# Side-chain requirements for an antibody Fv against an acyl carrier protein

The target is an acyl carrier protein from Streptomycetaceae. Its site combines hydrophobic and acidic residues on helices with neighbouring loops and the charged C-terminal tail.

Target sequence: MTETRNEVTRPSMTREEIVRALSDIVRDVTDLPSERIDENKAFVADLELDSLRMVQIVVAAEDRFGVTISEEKAWELRTVADAVTWIQDALEPAATHPEHRSRTAGPATSPATGDDR

Starting Fv: VH: QVQLVQSGAEVKKPGSSVKVSCKASGYTFTRYGTHWVRQAPGQGLEWMGIIIVGLGTLYYNQRFKGRVTITADESTSTAYMELSSLRSEDTAVYYCARSRLLRLILGYWGQGTLVTVSS VL: DIVMTQTPLSLSVTPGQPASISCRSSQSVLMSGNNNMLHWYLQKPGQSPQLLIYKASNRYSGVPDRFSGSGSGTDFTLKISRVEAEDVGVYYCMQMVQSPFTFGQGTKLEIK

Backbone model:
């Protein structure tokens, strides 16, 4: 017996695929060389991104991965690895993360923008 | 509820300075951008700059270089815009507005502060 | 600076009729994918601006269905399918793709 009997019908991204996609976004936004970008880098402290470029990266990531990053969560995502881990969790089927489903399934998207009024 | 309340109207002489305040309530002030936008009488809107306290972000429209200073007092959740070396063409209504960190939209606006510069 | 050009600058509309406002940018306002950082505001007489449409085509909370936005890159349109008396004011487009953020000149909408 090799692997899972999970009935997930939608393809999920591997962590490696998420790392590559997010790193491509960072590269496209900043023109930083690929060798500057890896999971251990902090967006502000290591990659020296200004706040407008941080917004550009977040907008691109939300579009690419089909996720919505809350203001509160954004403050917790200091490194590339933090972002990758969060994206990976957000893309996992609800059946494997019941606690996350109840938290993320709330009325977080009630405002049209995902913002409170 | 989200609210931005600005200081009252000011009448100033050319060459002086004005400092307009914008008190925020109903949200975590340090985690959102506060923008300043002005509107001369009968004219359009002009973006002046942004501060995001939690990121240390501070940008100015280069048109105002050297004359505009944007600050904030975290303890009172209040942003300030100071414009120095006032001229008659600085007569305008000055607005503060909030943007989300992750959504560059100005969804909430202060009521505006009229600054009149006349000799 | 990205220059935002609105046409027309003034518009007089019979109640119940459609209205259309164009906004063109001197450079692309596309940030990524379909993320056009182009927003539409309405400033009613004596009021602060209020957000209508964000990222070209998304209605902000509480904005009536008669408002719609379209366009991509450099060419954008705000449409009002059926103008109401409460729609009177000045409409502004705004780019937020790069600093300094800039507004169009405004389009004044009046009722005939």
């Amino acid at each position: 017996m090799t692997e899972t009997r999970n009935e997930v019908t939608r393809p999920s991204m591997t962590r490696e695929e998420i790392v590559r996609a997010l790193s491509d976004i960072v590269r496209d936004v900043t023109d930083l060389p690929s060798e500057r970008i890896d999971e251990n880098k902090a967006f502000v402290a290591d990659l020296e991104l200004d706040s407008l470029r941080m917004v550009q990266i977040v907008v691109a990531a939300e579009d690419r991965f089909g996720v919505t990053i809350s203001e509160e969560k954004a403050w917790e995502l200091r490194t590339v690895a933090d972002a990758v881990t969060w994206i990976q969790d957000a893309l996992e089927p609800a059946a494997t993360h019941p606690e996350h489903r109840s938290r993320t399934a709330g009325p977080a998207t009630s405002p049209a923008t995902g913002d409170d009024r | 509820q989200v609210q931005l309340v600005q200081s009252g109207a000011e009448v100033k002489k050319p060459g002086s300075s004005v400092k307009v305040s914008c008190k925020a309530s109903g949200y975590t002030f340090t985690r959102y951008g506060t923008h300043w936008v002005r509107q001369a009488p009968g004219q359009g809107l002009e973006w002046m700059g942004i501060i995001i306290v939690g990121l240390g972000t501070l940008y100015y429209n280069q048109r105002f270089k050297g004359r505009v200073t944007i600050t904030a007092d975290e303890s009172t959740s209040t942003a300030y815009m100071e414009l120095s070396s006032l001229r008659s063409e600085d007569t305008a209504v000055y607005y503060c507005a909030r943007s989300r960190l992750l959504r560059l939209i100005l969804g909430y606006w202060g009521q505006g502060t009229l600054v009149t510069v006349s000799s | 600076d990205i220059v935002m050009t609105q046409t027309p600058l003034s518009l007089s509309v019979t109640p119940g009729q459609p209205a259309s406002i164009s906004c063109r940018s001197s450079q692309s306002v596309l940030m990524s994918g379909n993320n056009n950082m182009l927003h539409w505001y309405l400033q009613k007489p004596g009021q602060s601006p209020q957000l209508l449409i964000y990222k070209a085509s998304n209605r902000y909370s509480g904005v009536p269905d008669r408002f719609s936005g379209s366009g991509s890159g450099t060419d954008f349109t705000l449409k009002i399918s059926r103008v109401e008396a409460e729609d009177v004011g000045v409409y502004y487009c705004m780019q937020m793709v790069q600093s300094p953020f800039t507004f169009g000149q405004g389009t004044k909408l009046e009722i005939k």

Binder residues are marked HC (heavy chain) or LC (light chain) and numbered sequentially along each chain; unmarked residues belong to the target. Each variant derives from the template, the best design so far. All structures and binding outcomes are computed by a model, not measured.

## 1. HC Arg31Tyr/Arg100Tyr/Leu101Tyr

Initially, HC Arg31 rests on Trp75, HC Arg100 forms a salt bridge with Glu71, and the HC Leu101 backbone hydrogen-bonds to that glutamate. Three tyrosines leave predicted binding about level, and the template stands. HC Tyr31 touches Glu72 and Trp75, HC Tyr100 turns to Asp116 and Arg117, and HC Tyr101 keeps the backbone bond. Aromatic packing may offset the lost salt bridge.

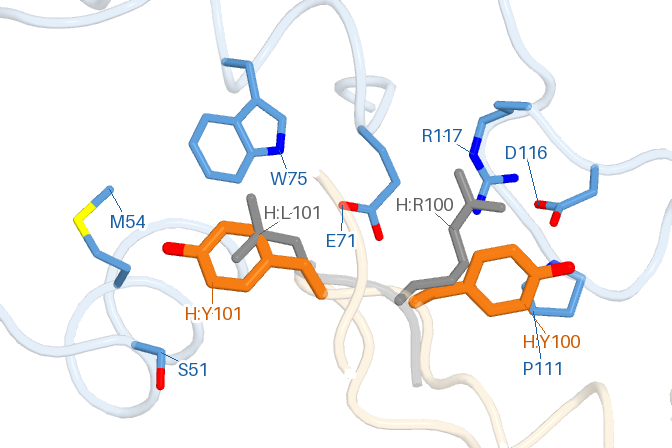
HC Arg100Tyr/Leu101Tyr near Glu71, Trp75, Asp116 and Arg117, with old side chains gray, new ones orange and target residues blue. Only one of the repeated predictions is pictured each time, with dashes for its possible hydrogen bonds; the description keeps to bonds found in a majority of the models.

## 2. HC Leu102Ala/Arg103Lys

In CDR-H3, HC Leu102 lies against Val58, Glu71 and Ala74, while HC Arg103 pairs with Glu62. The changes are predicted to impair binding severely and are discarded. No reliable pose emerges. Alanine probably cannot fill the leucine's space, although the lysine may share responsibility.

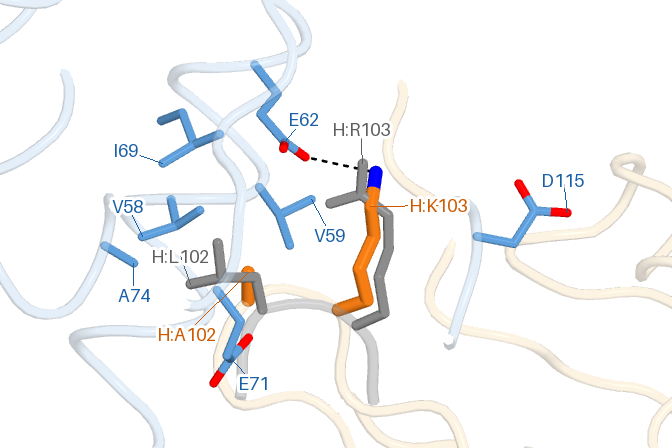
HC Leu102Ala/Arg103Lys with Val58, Glu62, Glu71 and Ala74.

## 3. HC Tyr59Arg

HC Tyr59, in CDR-H2, leans on Asp50. With arginine, the design is about as likely to bind, by the model, so the template is retained. A salt bridge to Asp50 forms, perhaps only repaying the cost of desolvating the charges and removing the ring.

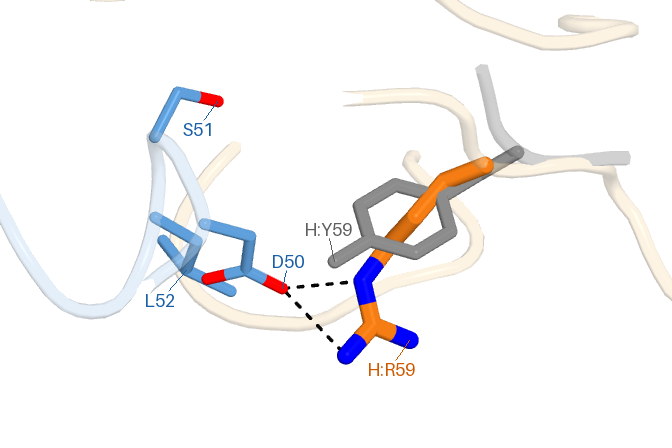
HC Tyr59Arg beside Asp50, Ser51 and Leu52.

## 4. HC Leu102Val/Tyr108Glu and LC Val97Ser

HC Leu102 contacts Val58, Glu71 and Ala74, HC Tyr108 holds Asp116 and Arg117, and LC Val97 grazes Leu52 and Gln56. This combination is predicted to destabilize the complex and is dropped. Without a dependable pose, explanations are tentative: valine may be too short, and glutamate may repel Asp116.

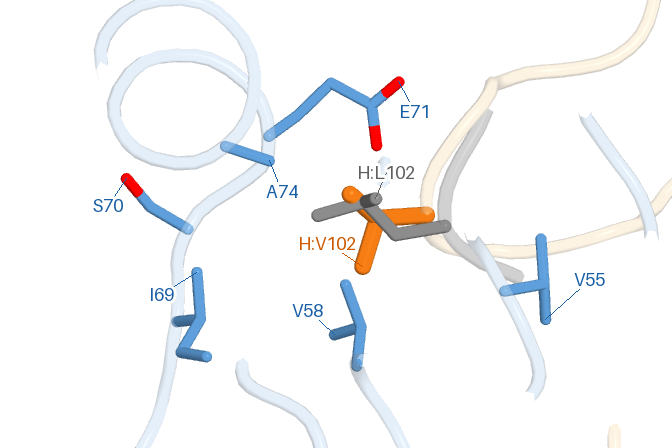
HC Leu102Val with Val58, Glu71 and Ala74.

## 5. HC Ile52Thr and LC Ser32Gly

HC Ile52, in CDR-H2, has no persistent partner, and LC Ser32, in CDR-L1, touches Ala60. Together the changes are predicted to improve binding, giving a new template. HC Thr52 hydrogen-bonds to Ser51, while LC Gly32 only brushes Val59 and Asp63. Pairing two hydroxyls plausibly helps, but glycine's flexibility could also contribute.

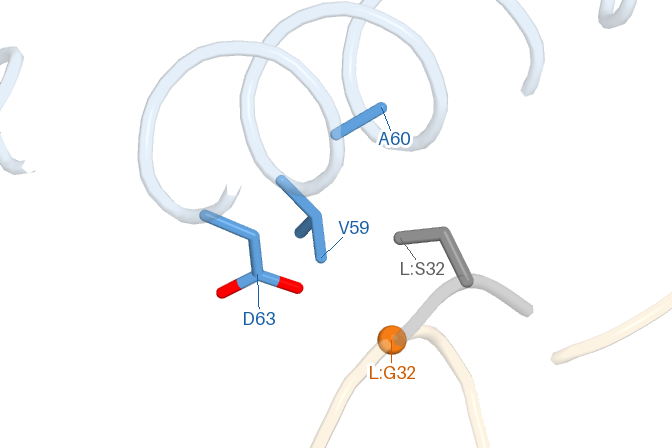
LC Ser32Gly near Val59, Ala60 and Asp63.

## 6. HC Tyr27Trp

HC Tyr27, in CDR-H1, makes no lasting target contact. The tryptophan variant is less likely to bind, by the model, and is set aside. The larger ring also finds no partner, while HC Arg98 loses its bonds to Asp116 and HC Arg103 its backbone bond to Glu71. The added bulk may disturb neighbouring loops.

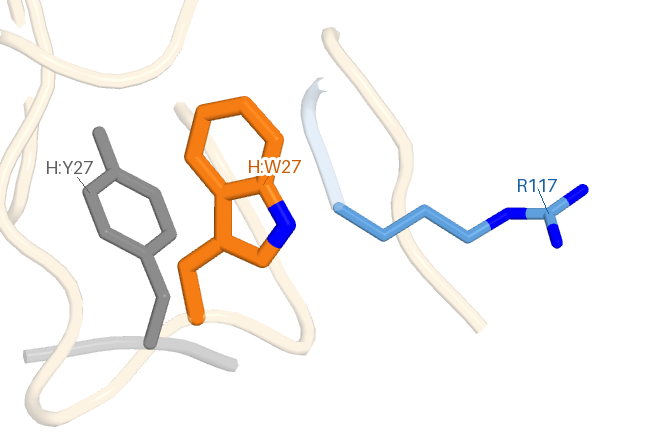
HC Tyr27Trp shown with Arg117.

## 7. HC Thr30Ala and LC Met37Phe

HC Thr30 skims Trp75, and LC Met37, in CDR-L1, lacks a stable contact. The pair is predicted to impair binding, leaving the template in place. HC Ala30 still skims Trp75 and LC Phe37 covers Val55 and Val59, but CDR-H3 loses hydrogen bonds to Glu71, Asp116 and Arg117. Those losses may outweigh the packing, though neither change can be blamed individually.

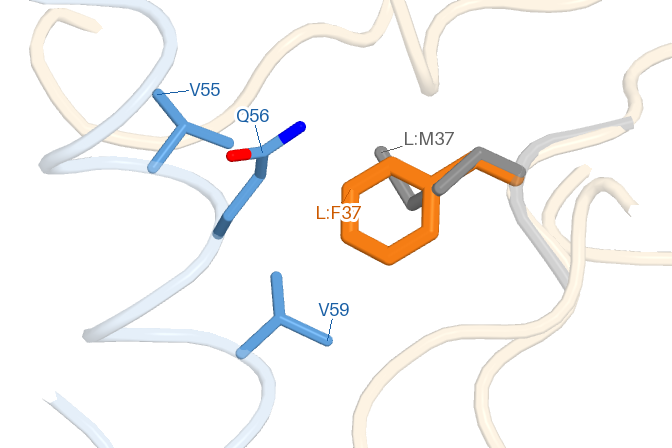
LC Met37Phe near Val55, Gln56 and Val59, with the old binder superimposed on the new pose.

## 8. LC Ser99Tyr

LC Ser99, in CDR-L3, scarcely reaches Leu52. Tyrosine is predicted to stabilize the complex and joins the template. Its ring packs against Leu52, and HC Thr57 gains hydrogen bonds to Ser51, although LC Gly33 releases Asp63. The likely benefit is burial of a leucine that serine is too small to cover.

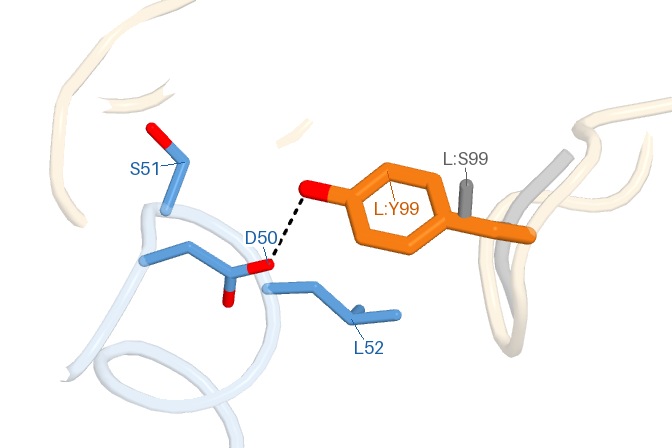
LC Ser99Tyr beside Asp50, Ser51 and Leu52.

## 9. HC Arg103Thr/Gly107Asp and LC Met37Phe

In this template, the HC Arg103 backbone bonds to Glu71, HC Gly107 grazes Asp116, and LC Met37 remains unengaged. Predicted binding improves, and all three changes are carried forward. In a shifted pose, LC Phe37 covers Val55 and Val59, HC Leu101 gains packing against Glu71, and LC Gly33 regains Asp63. HC Thr103 makes only glancing contacts, and HC Asp107 none that persist. Since the same phenylalanine appears in variant 7, its value may depend on the accompanying CDR-H3 changes, or those may supply the gain themselves.

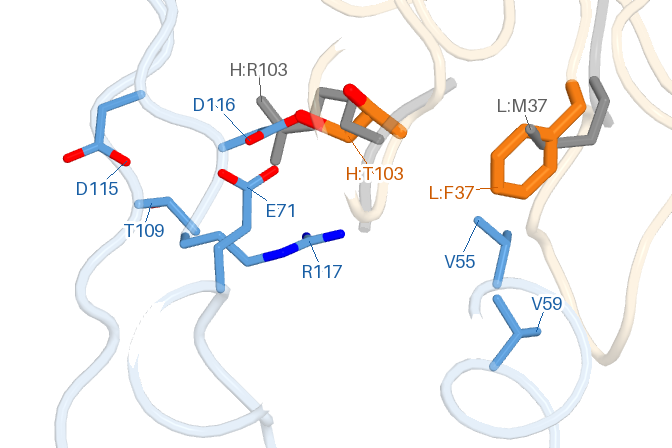
HC Arg103Thr and LC Met37Phe with Val55, Val59, Glu71 and Arg117.

## 10. HC Thr103Ser

HC Thr103 lightly touches Glu71 and Arg117. Serine makes no appreciable difference to predicted binding, so threonine stays. HC Ser103 still brushes Glu71, suggesting that the methyl group does little at the interface.

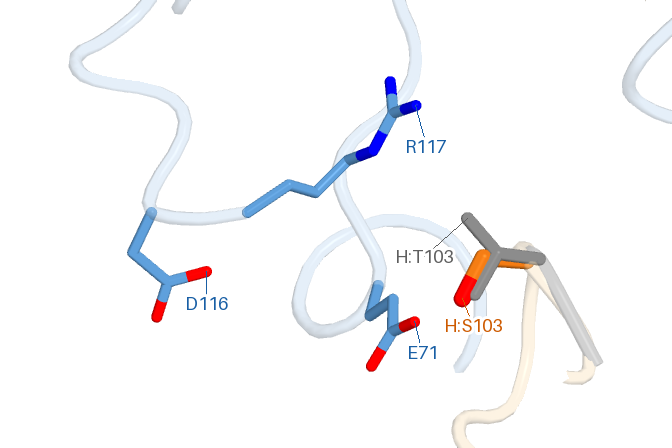
HC Thr103Ser near Glu71, Asp116 and Arg117.

## 11. HC Leu101Asn

HC Leu101 sits among Met54, Glu71 and Trp75. Asparagine is predicted to destabilize the complex greatly and is rejected. The backbone bond to Glu71 survives, but the packing disappears, as does the HC Arg100 salt bridge. Because asparagine is similar in size to leucine, this single change points to a need for nonpolar surface against the methionine and tryptophan.

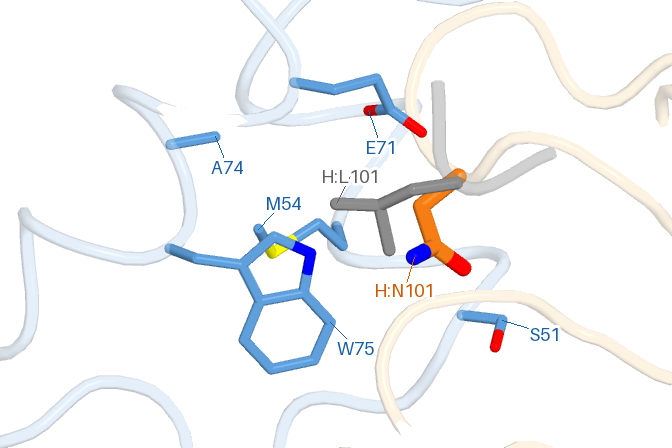
HC Leu101Asn among Met54, Glu71 and Trp75.

## 12. LC Val97Tyr

LC Val97, in CDR-L3, has marginal contact with Leu52 and Gln56. Modelled stability is essentially unchanged by tyrosine, and the template stands. The ring touches the same residues just as faintly, so its extra size apparently buries little of the target.

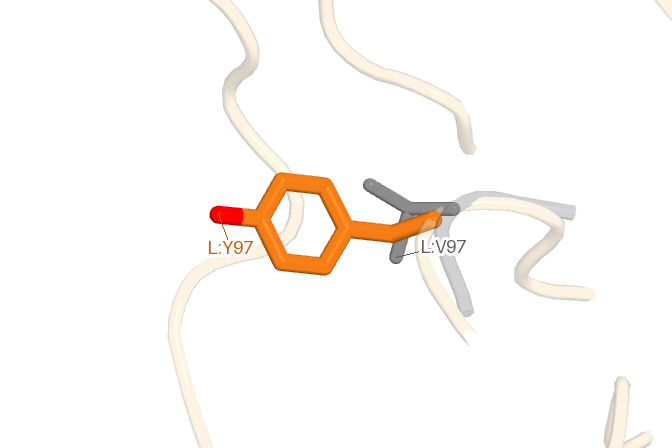
LC Val97Tyr, with no target residue close enough to draw.

## 13. HC Leu101Arg and LC Ser61Tyr

HC Leu101 contacts Met54, Glu71 and Trp75, whereas LC Ser61, in CDR-L2, has no regular partner. By the model, this variant is far less likely to bind, and it is not kept. The pose moves: HC Arg101 retains Trp75 and the backbone bond but loses Met54, while LC Tyr61 meets Pro111. A charge probably suits this hydrophobic patch poorly, consistent with variant 11, though the two changes are not separated.

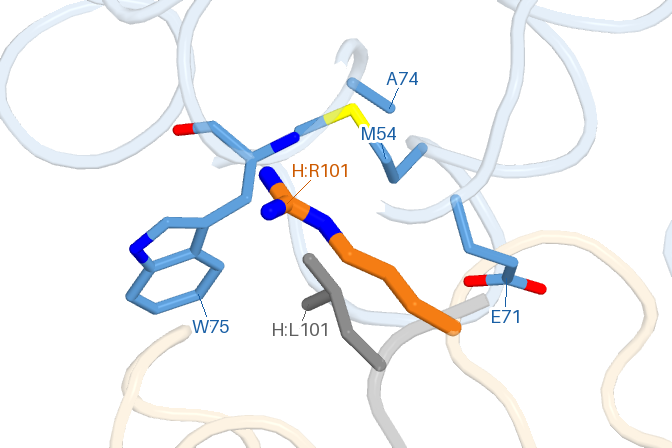
HC Leu101Arg with Met54, Glu71, Ala74 and Trp75.

## 14. HC Arg31Ser/Arg100Glu

HC Arg31 lies on Trp75, and HC Arg100 pairs with Glu71. Replacing both is predicted to impair binding, so the arginines remain. In an altered pose, HC Ser31 keeps Trp75 and adds a backbone hydrogen bond to it, but HC Glu100 places negative charge beside Glu71. Repulsion could explain why this variant suffers while variant 1, with uncharged tyrosine there, does not.

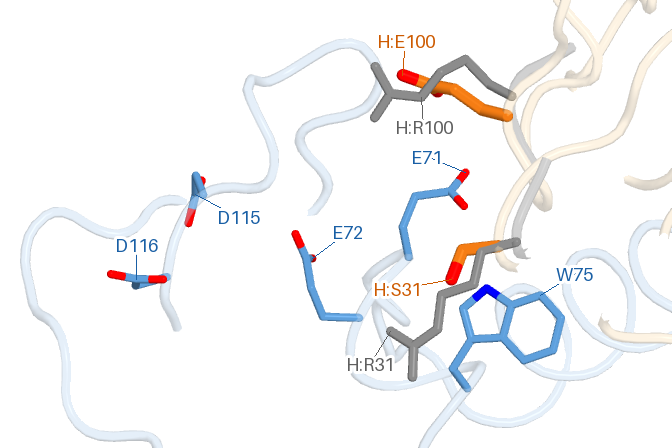
HC Arg31Ser/Arg100Glu near Glu71, Glu72 and Trp75.

## 15. HC Leu55Ile and LC Tyr99Arg

HC Leu55, in CDR-H2, touches Ser51, Met54 and Trp75, and LC Tyr99 covers Asp50 and Leu52. The changes are predicted to destabilize the complex and are not adopted. HC Ile55 adds Val44, and LC Arg99 forms a salt bridge with Asp50 while still touching Leu52. However, HC Thr52 and HC Thr57 lose hydrogen bonds to Ser51, which may cost more than the new contacts return.

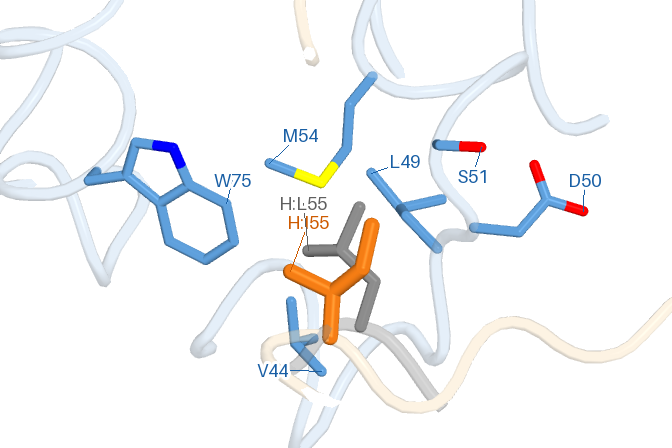
HC Leu55Ile with Val44, Ser51, Met54 and Trp75.

## The resulting design and the target's preferences

The best design is variant 9, carrying HC Ile52Thr/Arg103Thr/Gly107Asp and LC Ser32Gly/Met37Phe/Ser99Tyr. It is predicted to bind far better than the starting Fv, with a confidently modelled interface.

Final Fv: VH: QVQLVQSGAEVKKPGSSVKVSCKASGYTFTRYGTHWVRQAPGQGLEWMGIITVGLGTLYYNQRFKGRVTITADESTSTAYMELSSLRSEDTAVYYCARSRLLTLILDYWGQGTLVTVSS VL: DIVMTQTPLSLSVTPGQPASISCRSSQSVLMGGNNNFLHWYLQKPGQSPQLLIYKASNRYSGVPDRFSGSGSGTDFTLKISRVEAEDVGVYYCMQMVQYPFTFGQGTKLEIK

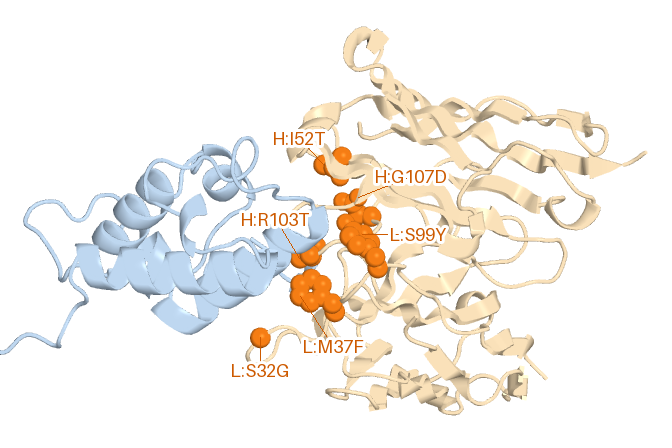
The final complex, with the target pale blue, the binder pale orange and side chains that differ from the start as orange spheres.

The predictions favor a hydrophobic CDR-H3 centre, with HC Leu101 against Met54 and Trp75, HC Leu102 against Val58 and Ala74, and both backbones bonded to Glu71. Beside it, HC Arg100 complements the charge of Glu71, while HC Arg31 and HC Leu55 cover Trp75. They also favor an aromatic ring at LC 99 over Leu52. Small hydroxyl side chains at HC 52 and HC 57 suit Ser51, and LC Phe37 fits over Val55 and Val59, although no variant isolates these contributions.

The model argues most clearly against a small polar or charged residue at HC 101. Combined changes also caution against shortening HC Leu102, placing an acid at HC 100 or trading the Ser51 hydrogen bonds for a salt bridge. Extra bulk that finds no target surface is predicted to be neutral at LC 97 and harmful at HC 27.